Researcher: The target is a dual specificity phosphatase catalytic domain from a viral metagenome: MSEEVEALIAPYRTRSRGPVYDPIARVFDRILLGPGGHMTPRFMRIYSVTHIANCADETACPLWAKRHLGSRYICMGADDTEQTEILRDFYPKFEAFMDMALREPHCRNVYVHCHAGMNRSATLAIAYVHRRFGIPMMKLIEAVARQRPCILTNTAFQRQLLEFASHPKT

The starting design is an 86-residue minibinder: GMTKEEIVDKYLRKGWKDAKELIEKIGAESNLDAANDLLEELADEIIDDLEEEGIDPFDEELQERILDFLMDVYEEIKEAIEKARQ

Predicted complex (target, then binder):
């Protein structure tokens, strides 16, 4: 099942310069994906970041950004392990935040990140865009991997994305 | 009395005054982690002060001004660190 994802993105992964140097990816209109370590005030200005979805623990994002953004910041607290049920456990909360953010008139970019910007944030952002905007899952995964080739090394998350896309099938 | 913008200017100037005392110390110690702590302290003080004035610190225009302030402080710290390494 996840072999299809791995086969799709493995050619791109050979181009990766690692999570720090791989580019910030645009997953969709107003949705950016990257690591937490780039978060400076200048980064927020340059990338027009008005909202942050931190898909890791609180230490992945500097506290000044959390304080500055108020309700425009959320922390998922997800782990990056093979046992983590990232979509089952965190997608509903993530979806509610993203829906709220994208409805605000001043929303420019939502920065979706974790520590490395590889697995947790990529999985949640891709699932959201697939579900809300109807982009086919494999096409979306490839488009993101082409920009940010380090993504989705967690094969359990690859499998969870495919299950998410096929279930419920309505 | 004072306009909302004048009140915001007042508290941004207070934030700069508070920041100046620490920028040279942080630069001399080459401690960029302390930079984030200072930014958090400044953001917290400004937000608290504006809320006491009945001003929403999360208003979109004010957030941009506060972000510009935090950016300027962070850049001053980076310059101070650079000078300390020479």

Where do they meet?

Modeller: Binder helices 2 and 3, with the loop between them, cover a mostly helical patch of the target. Its Pro41, Met44, Trp64 and His68 offer packing surfaces, while arginines 42, 45, 67, 72 and 108 supply positive charge. All the structures and outcomes here come from a predictive model rather than measurement, so real binding may differ.

Researcher: Each variant makes swaps in the binder and is compared with the current lead, initially the starting design. What does Ile47→Met + Glu75→Leu do?

Modeller: Predicted binding is much weaker, with no reliable placement on the target. Ile47 on helix 2 rests against target Arg67, and Glu75 on helix 3 forms a salt bridge with target Arg42. Leucine cannot pair with that charge, though the more flexible methionine may also cost something.

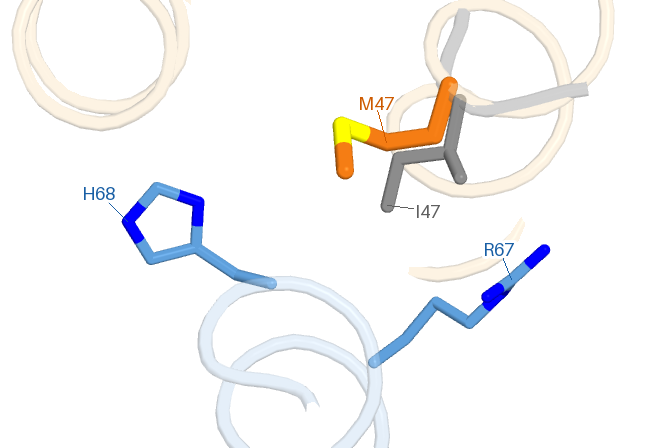
Ile47→Met near target Arg67 and His68, with the old side chain gray, the new one orange and target residues blue. Throughout, dashed lines are the polar contacts of just the one model drawn; the text goes by what most predictions agree on, which may be fewer bonds.

Researcher: And Ile66→Lys + Leu67→Phe, on helix 3?

Modeller: The calculation strongly disfavors it and settles on no clear pose. Ile66 touches target His68, while Leu67 nestles among target Pro41, Met44, Trp64 and His68. Phenylalanine may crowd that space, and lysine brings positive charge toward an already positive surface.

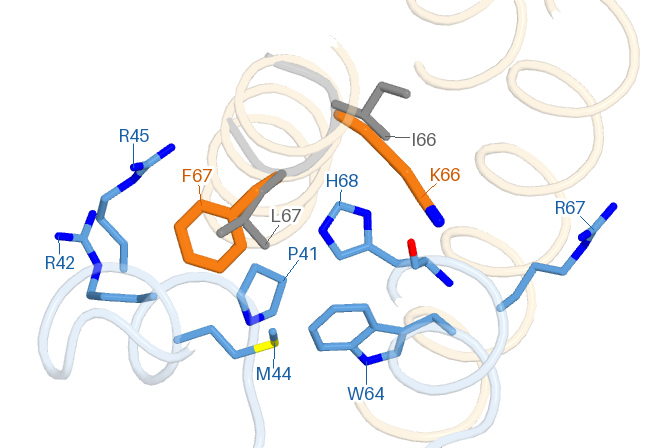
Leu67→Phe and Ile66→Lys near target Pro41, Met44, Trp64 and His68.

Researcher: What about Gln63→Asn + Ile66→Thr?

Modeller: The predicted effect is strongly negative. Gln63, on helix 3, lies against target His68 and hydrogen-bonds to its backbone and to target Arg72. The shorter asparagine bonds only to His68, which threonine still touches. Lost reach is a plausible cause, although threonine also offers less nonpolar surface.

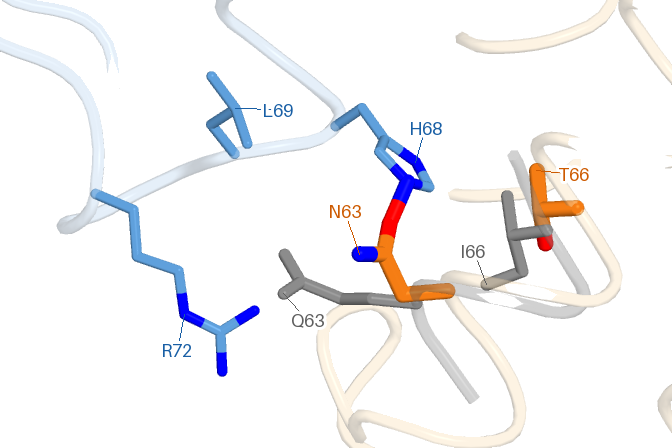
Gln63→Asn and Ile66→Thr beside target His68, Leu69 and Arg72.

Researcher: How does Glu40→Ile + Gln63→Tyr fare?

Modeller: It is predicted to impair binding severely, leaving the pose uncertain. Glu40 on helix 2 leans on target Leu63 and Trp64, where isoleucine seems chemically reasonable. Tyrosine probably cannot reproduce glutamine's hydrogen bonds, but either swap could be responsible.

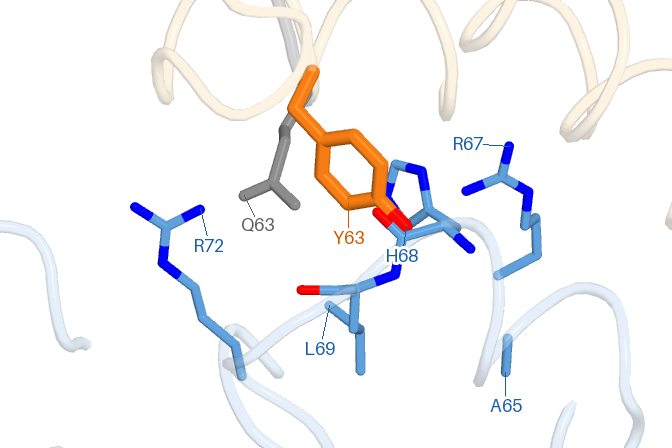
Gln63→Tyr near target His68, Leu69 and Arg72.

Researcher: Asn36→Val + Leu70→Asp?

Modeller: This is heavily disfavored by the calculation, and no dependable complex emerges. Both original residues touch target Trp64, Asn36 from helix 2 with a hydrogen bond, and Leu70 from helix 3. Valine cannot make that side-chain bond, and aspartate would likely be costly to bury beside the ring.

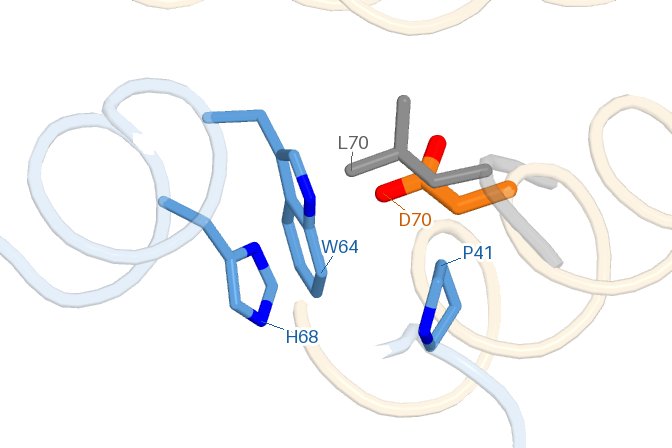
Leu70→Asp near target Pro41, Trp64 and His68.

Researcher: Suppose Ile47→Arg + Gln63→Tyr.

Modeller: Predicted binding is far weaker, without a trustworthy pose. Arginine would replace a nonpolar contact on target Arg67 with a like charge, and the glutamine that links target His68 and Arg72 is gone again. Both changes could hurt.

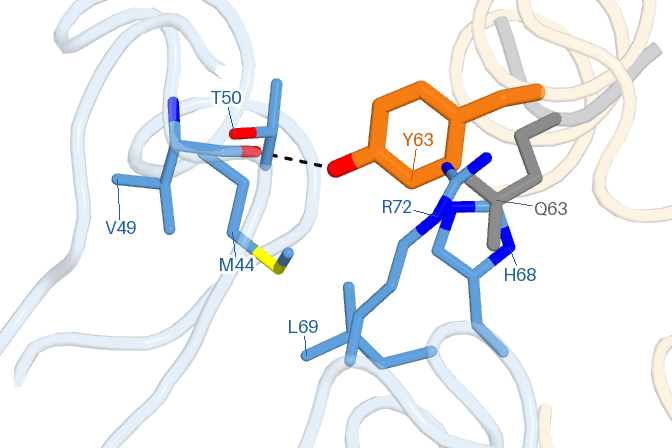
Gln63→Tyr with target Met44, His68, Leu69 and Arg72.

Researcher: What happens with Val8→Phe + Met71→Glu?

Modeller: The predicted effect is large and negative, and the placement is unresolved. Met71 on helix 3 lies across target Pro41, Arg42 and Arg45. Arginine has a hydrocarbon stem as well as a charged tip, so glutamate may sacrifice useful packing. Val8 on helix 1 has no lasting target contact, but a larger residue there could disturb the fold.

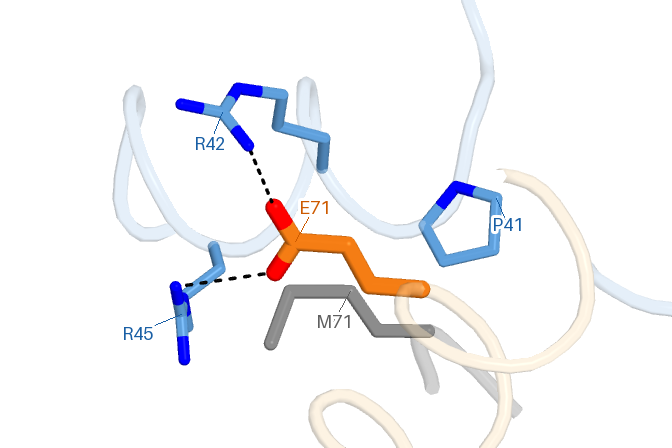
Met71→Glu beside target Pro41, Arg42 and Arg45.

Researcher: And Glu60→Asp + Ile66→Pro, both on helix 3?

Modeller: The calculation disfavors this sharply and finds no convincing pose. Glu60 pairs with target Arg72 and touches target His106, and aspartate may fall short of them. Proline lacks a backbone NH, so it probably distorts the helix where Ile66 meets target His68.

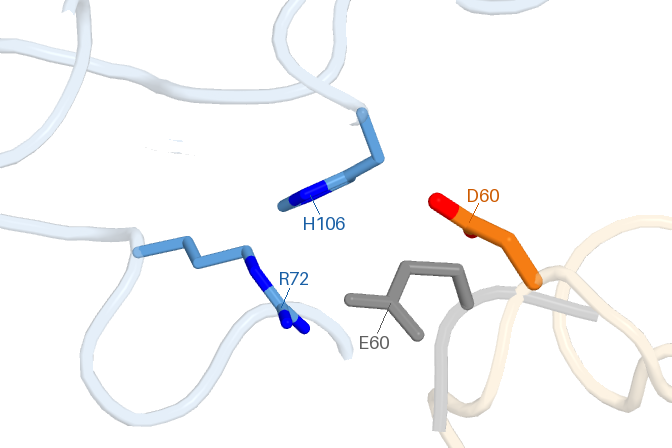
Glu60→Asp near target Arg72 and His106.

Researcher: What of Gln63→Asp + Leu67→Trp?

Modeller: It is predicted to impair binding greatly, with no clear docking. Aspartate is shorter than glutamine and cannot donate a hydrogen bond to the target's His68 backbone. Tryptophan may overfill leucine's niche by target Met44 and Trp64.

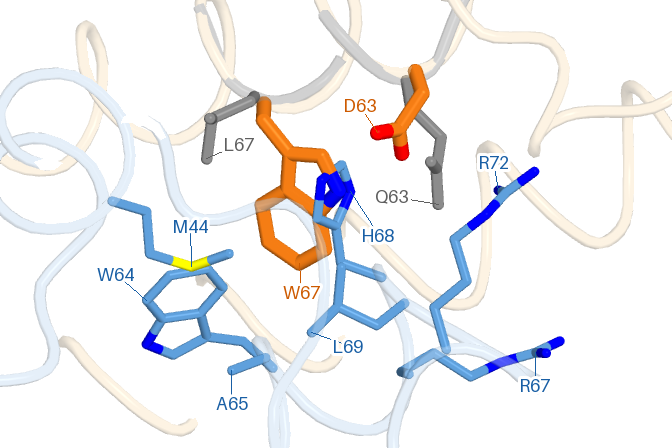
Leu67→Trp and Gln63→Asp near target Met44, Trp64, His68 and Arg72.

Researcher: Ile47→Leu + Glu64→Lys?

Modeller: Predicted binding is much weaker, and the pose is doubtful. Glu64 on helix 3 forms a salt bridge with target Arg108 and a backbone hydrogen bond to target Arg45. Reversing its charge looks more disruptive than placing leucine against target Arg67, though neither swap is seen alone.

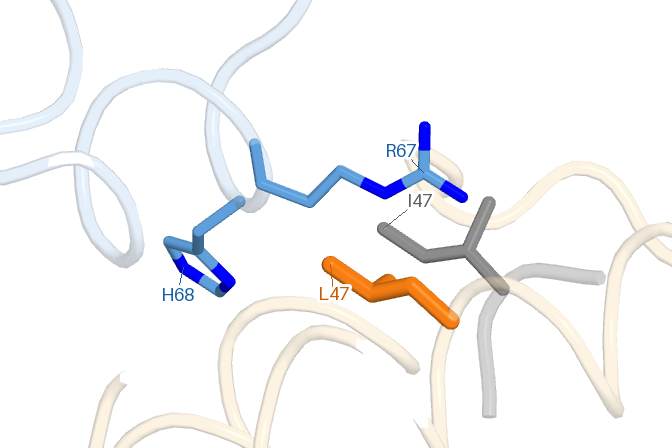
Ile47→Leu beside target Arg67 and His68.

Researcher: How about Ile47→Glu + Tyr74→Met?

Modeller: The predicted effect is strongly negative, with no firm placement. Glutamate might pair with target Arg67, but gives up isoleucine's nonpolar surface. On helix 3, methionine removes the flat ring that Tyr74 sets against target Thr40 and Pro41. Either loss could matter.

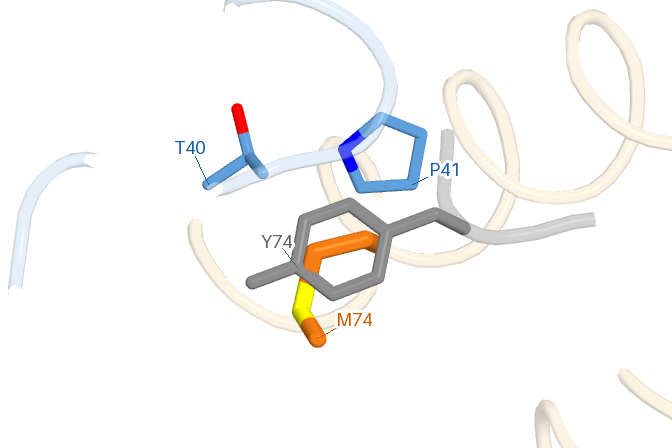
Tyr74→Met beside target Thr40 and Pro41.

Researcher: And Leu67→Tyr + Leu70→Val?

Modeller: This is strongly disfavored by the calculation, which gives no reliable pose. Both leucines touch target Trp64. Tyrosine may be too bulky for the space beside it, while valine is shorter and less suited to a helix.

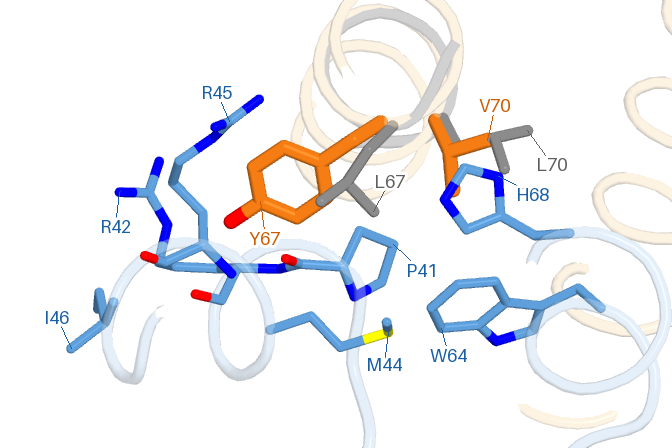
Leu67→Tyr and Leu70→Val near target Pro41, Met44, Trp64 and His68.

Researcher: What does Asp44→Ser + Lys78→Glu do?

Modeller: Predicted binding is stronger, and this becomes the current lead. On helix 2, Asp44's salt bridge with target Arg67 gives way to a hydrogen bond and close packing from serine. Position 78 on helix 3 has no steady target contact with either residue, but glutamate may suit the positive surface from a distance. The gain belongs to the pair.

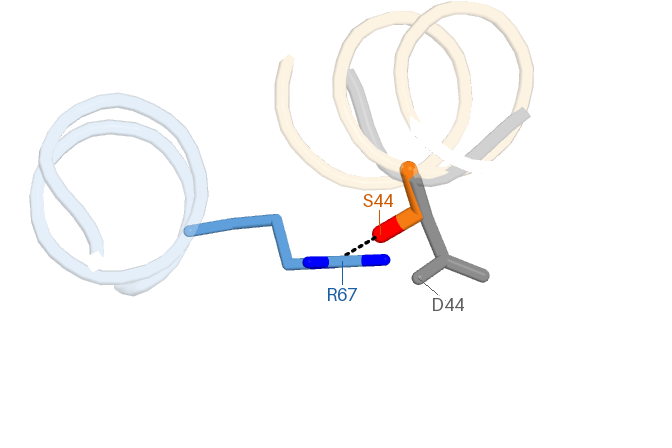
Asp44→Ser beside target Arg67.

Researcher: On that lead, what about Phe58→Glu + Met71→Leu?

Modeller: The predicted effect is about neutral, so neither swap is kept. In the binder's loop, glutamate gives up phenylalanine's contact with target Leu69, keeps those with Gly70 and Arg72, and adds hydrogen bonds to Ser71. Leucine touches the same target residues as methionine. Elsewhere, binder Gln63 gains a bond to the target's Leu69 backbone, but Glu60 loses its salt bridge and Leu67 loses contact with target Trp64 and His68. The gains and losses may cancel.

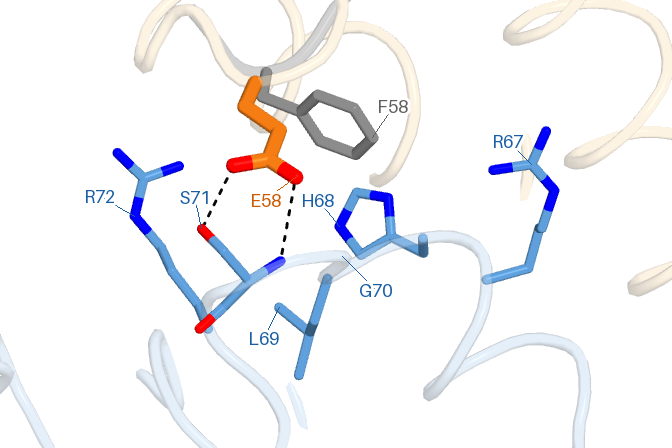
Phe58→Glu near target Leu69, Gly70, Ser71 and Arg72.

Researcher: Glu64→Tyr + Leu67→Phe?

Modeller: It is predicted to impair binding badly, and the pose is uncertain. Tyrosine removes the charge that pairs with target Arg108, and phenylalanine again puts a ring into leucine's apparently snug space by target Pro41 and Met44.

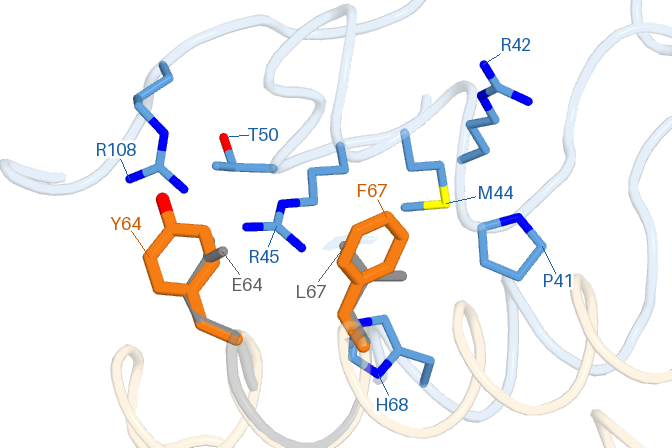
Leu67→Phe and Glu64→Tyr near target Pro41, Met44, His68 and Arg108.

Researcher: How does Leu39→Ala + Gln63→Glu fare?

Modeller: Predicted binding is far weaker, with no settled placement. Alanine removes most of the helix 2 side chain that covers target Pro41 and Trp64. Glutamate matches glutamine's length but lacks its amide donor, so the bond to the target's His68 backbone may fail too.

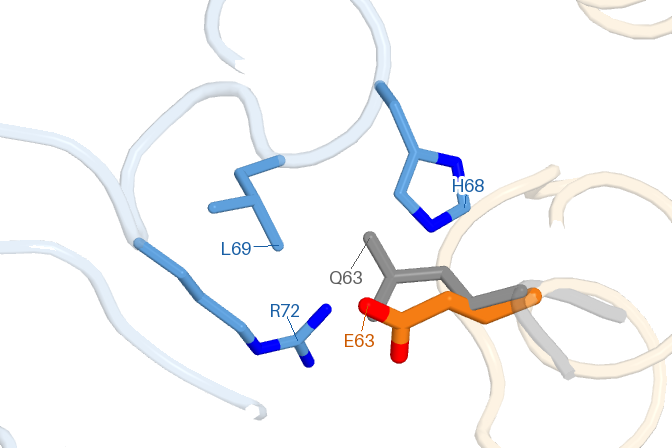
Gln63→Glu near target His68, Leu69 and Arg72.

Researcher: And Glu40→Asn + Ile46→Leu, on helix 2?

Modeller: The calculation favors it, and the current lead takes on both swaps. Asparagine keeps glutamate's contacts with target Leu63 and Trp64 and adds a hydrogen bond to the Trp64 backbone. Neither residue at 46 steadily touches the target. Binder Glu51 gains a salt bridge with target Arg67, while Ser44 loses its hydrogen bond there, and Leu67 and Leu70 leave target Trp64. The new bonds may explain the gain, but neither swap is isolated.

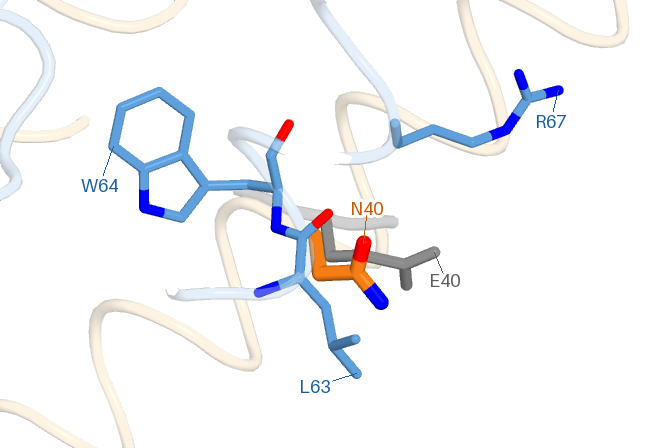
Glu40→Asn beside target Leu63, Trp64 and Arg67.

Researcher: What about Asn36→Gln + Ile66→Asp?

Modeller: The predicted effect is strongly negative, with no dependable pose. Asn36 touches target Pro62 and hydrogen-bonds to Trp64, and a longer side chain may misplace the amide. Aspartate replaces isoleucine's nonpolar contact with target His68 with a charge.

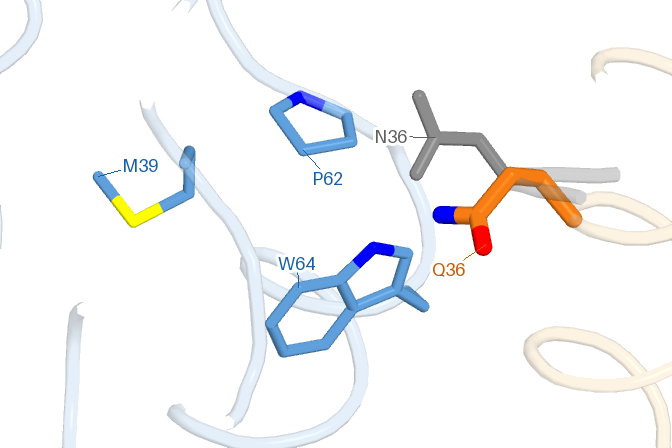
Asn36→Gln near target Met39, Pro62 and Trp64.

Researcher: Which design comes out best overall?

Modeller: The one carrying Glu40→Asn + Asp44→Ser + Ile46→Leu + Lys78→Glu, with a confidently modelled interface and stronger predicted binding than the start: GMTKEEIVDKYLRKGWKDAKELIEKIGAESNLDAANDLLNELASELIDDLEEEGIDPFDEELQERILDFLMDVYEEIEEAIEKARQ

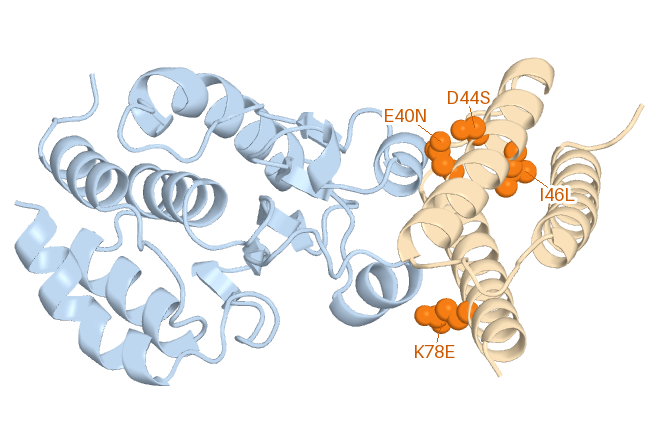
The final complex, with the target pale blue, the binder pale orange and side chains that differ from the start as orange spheres.

Researcher: So what does this target want from a binder?

Modeller: The predictions favor a nonpolar center made of binder Leu39, Ile66, Leu67, Leu70, Met71 and Tyr74, covering target Pro41, Met44, Trp64 and His68, with Ile47 against target Arg67. Leucine appears tolerable at 71. They favor amides of the appropriate length, with Asn36 and Asn40 bonding to target Trp64, and Gln63 linking target His68 and Arg72. Around these, acidic residues at binder positions 48, 51, 64, 68 and 75 meet the target's arginines, while 44 can be small and polar.

They disfavor variants with aromatic rings at binder position 67, replacements for Gln63 or Ile47, charges at 66, 70 or 71, proline in helix 3, or loss of the acid at 64 or 75. Because the swaps all come in pairs, each of these preferences is an inference.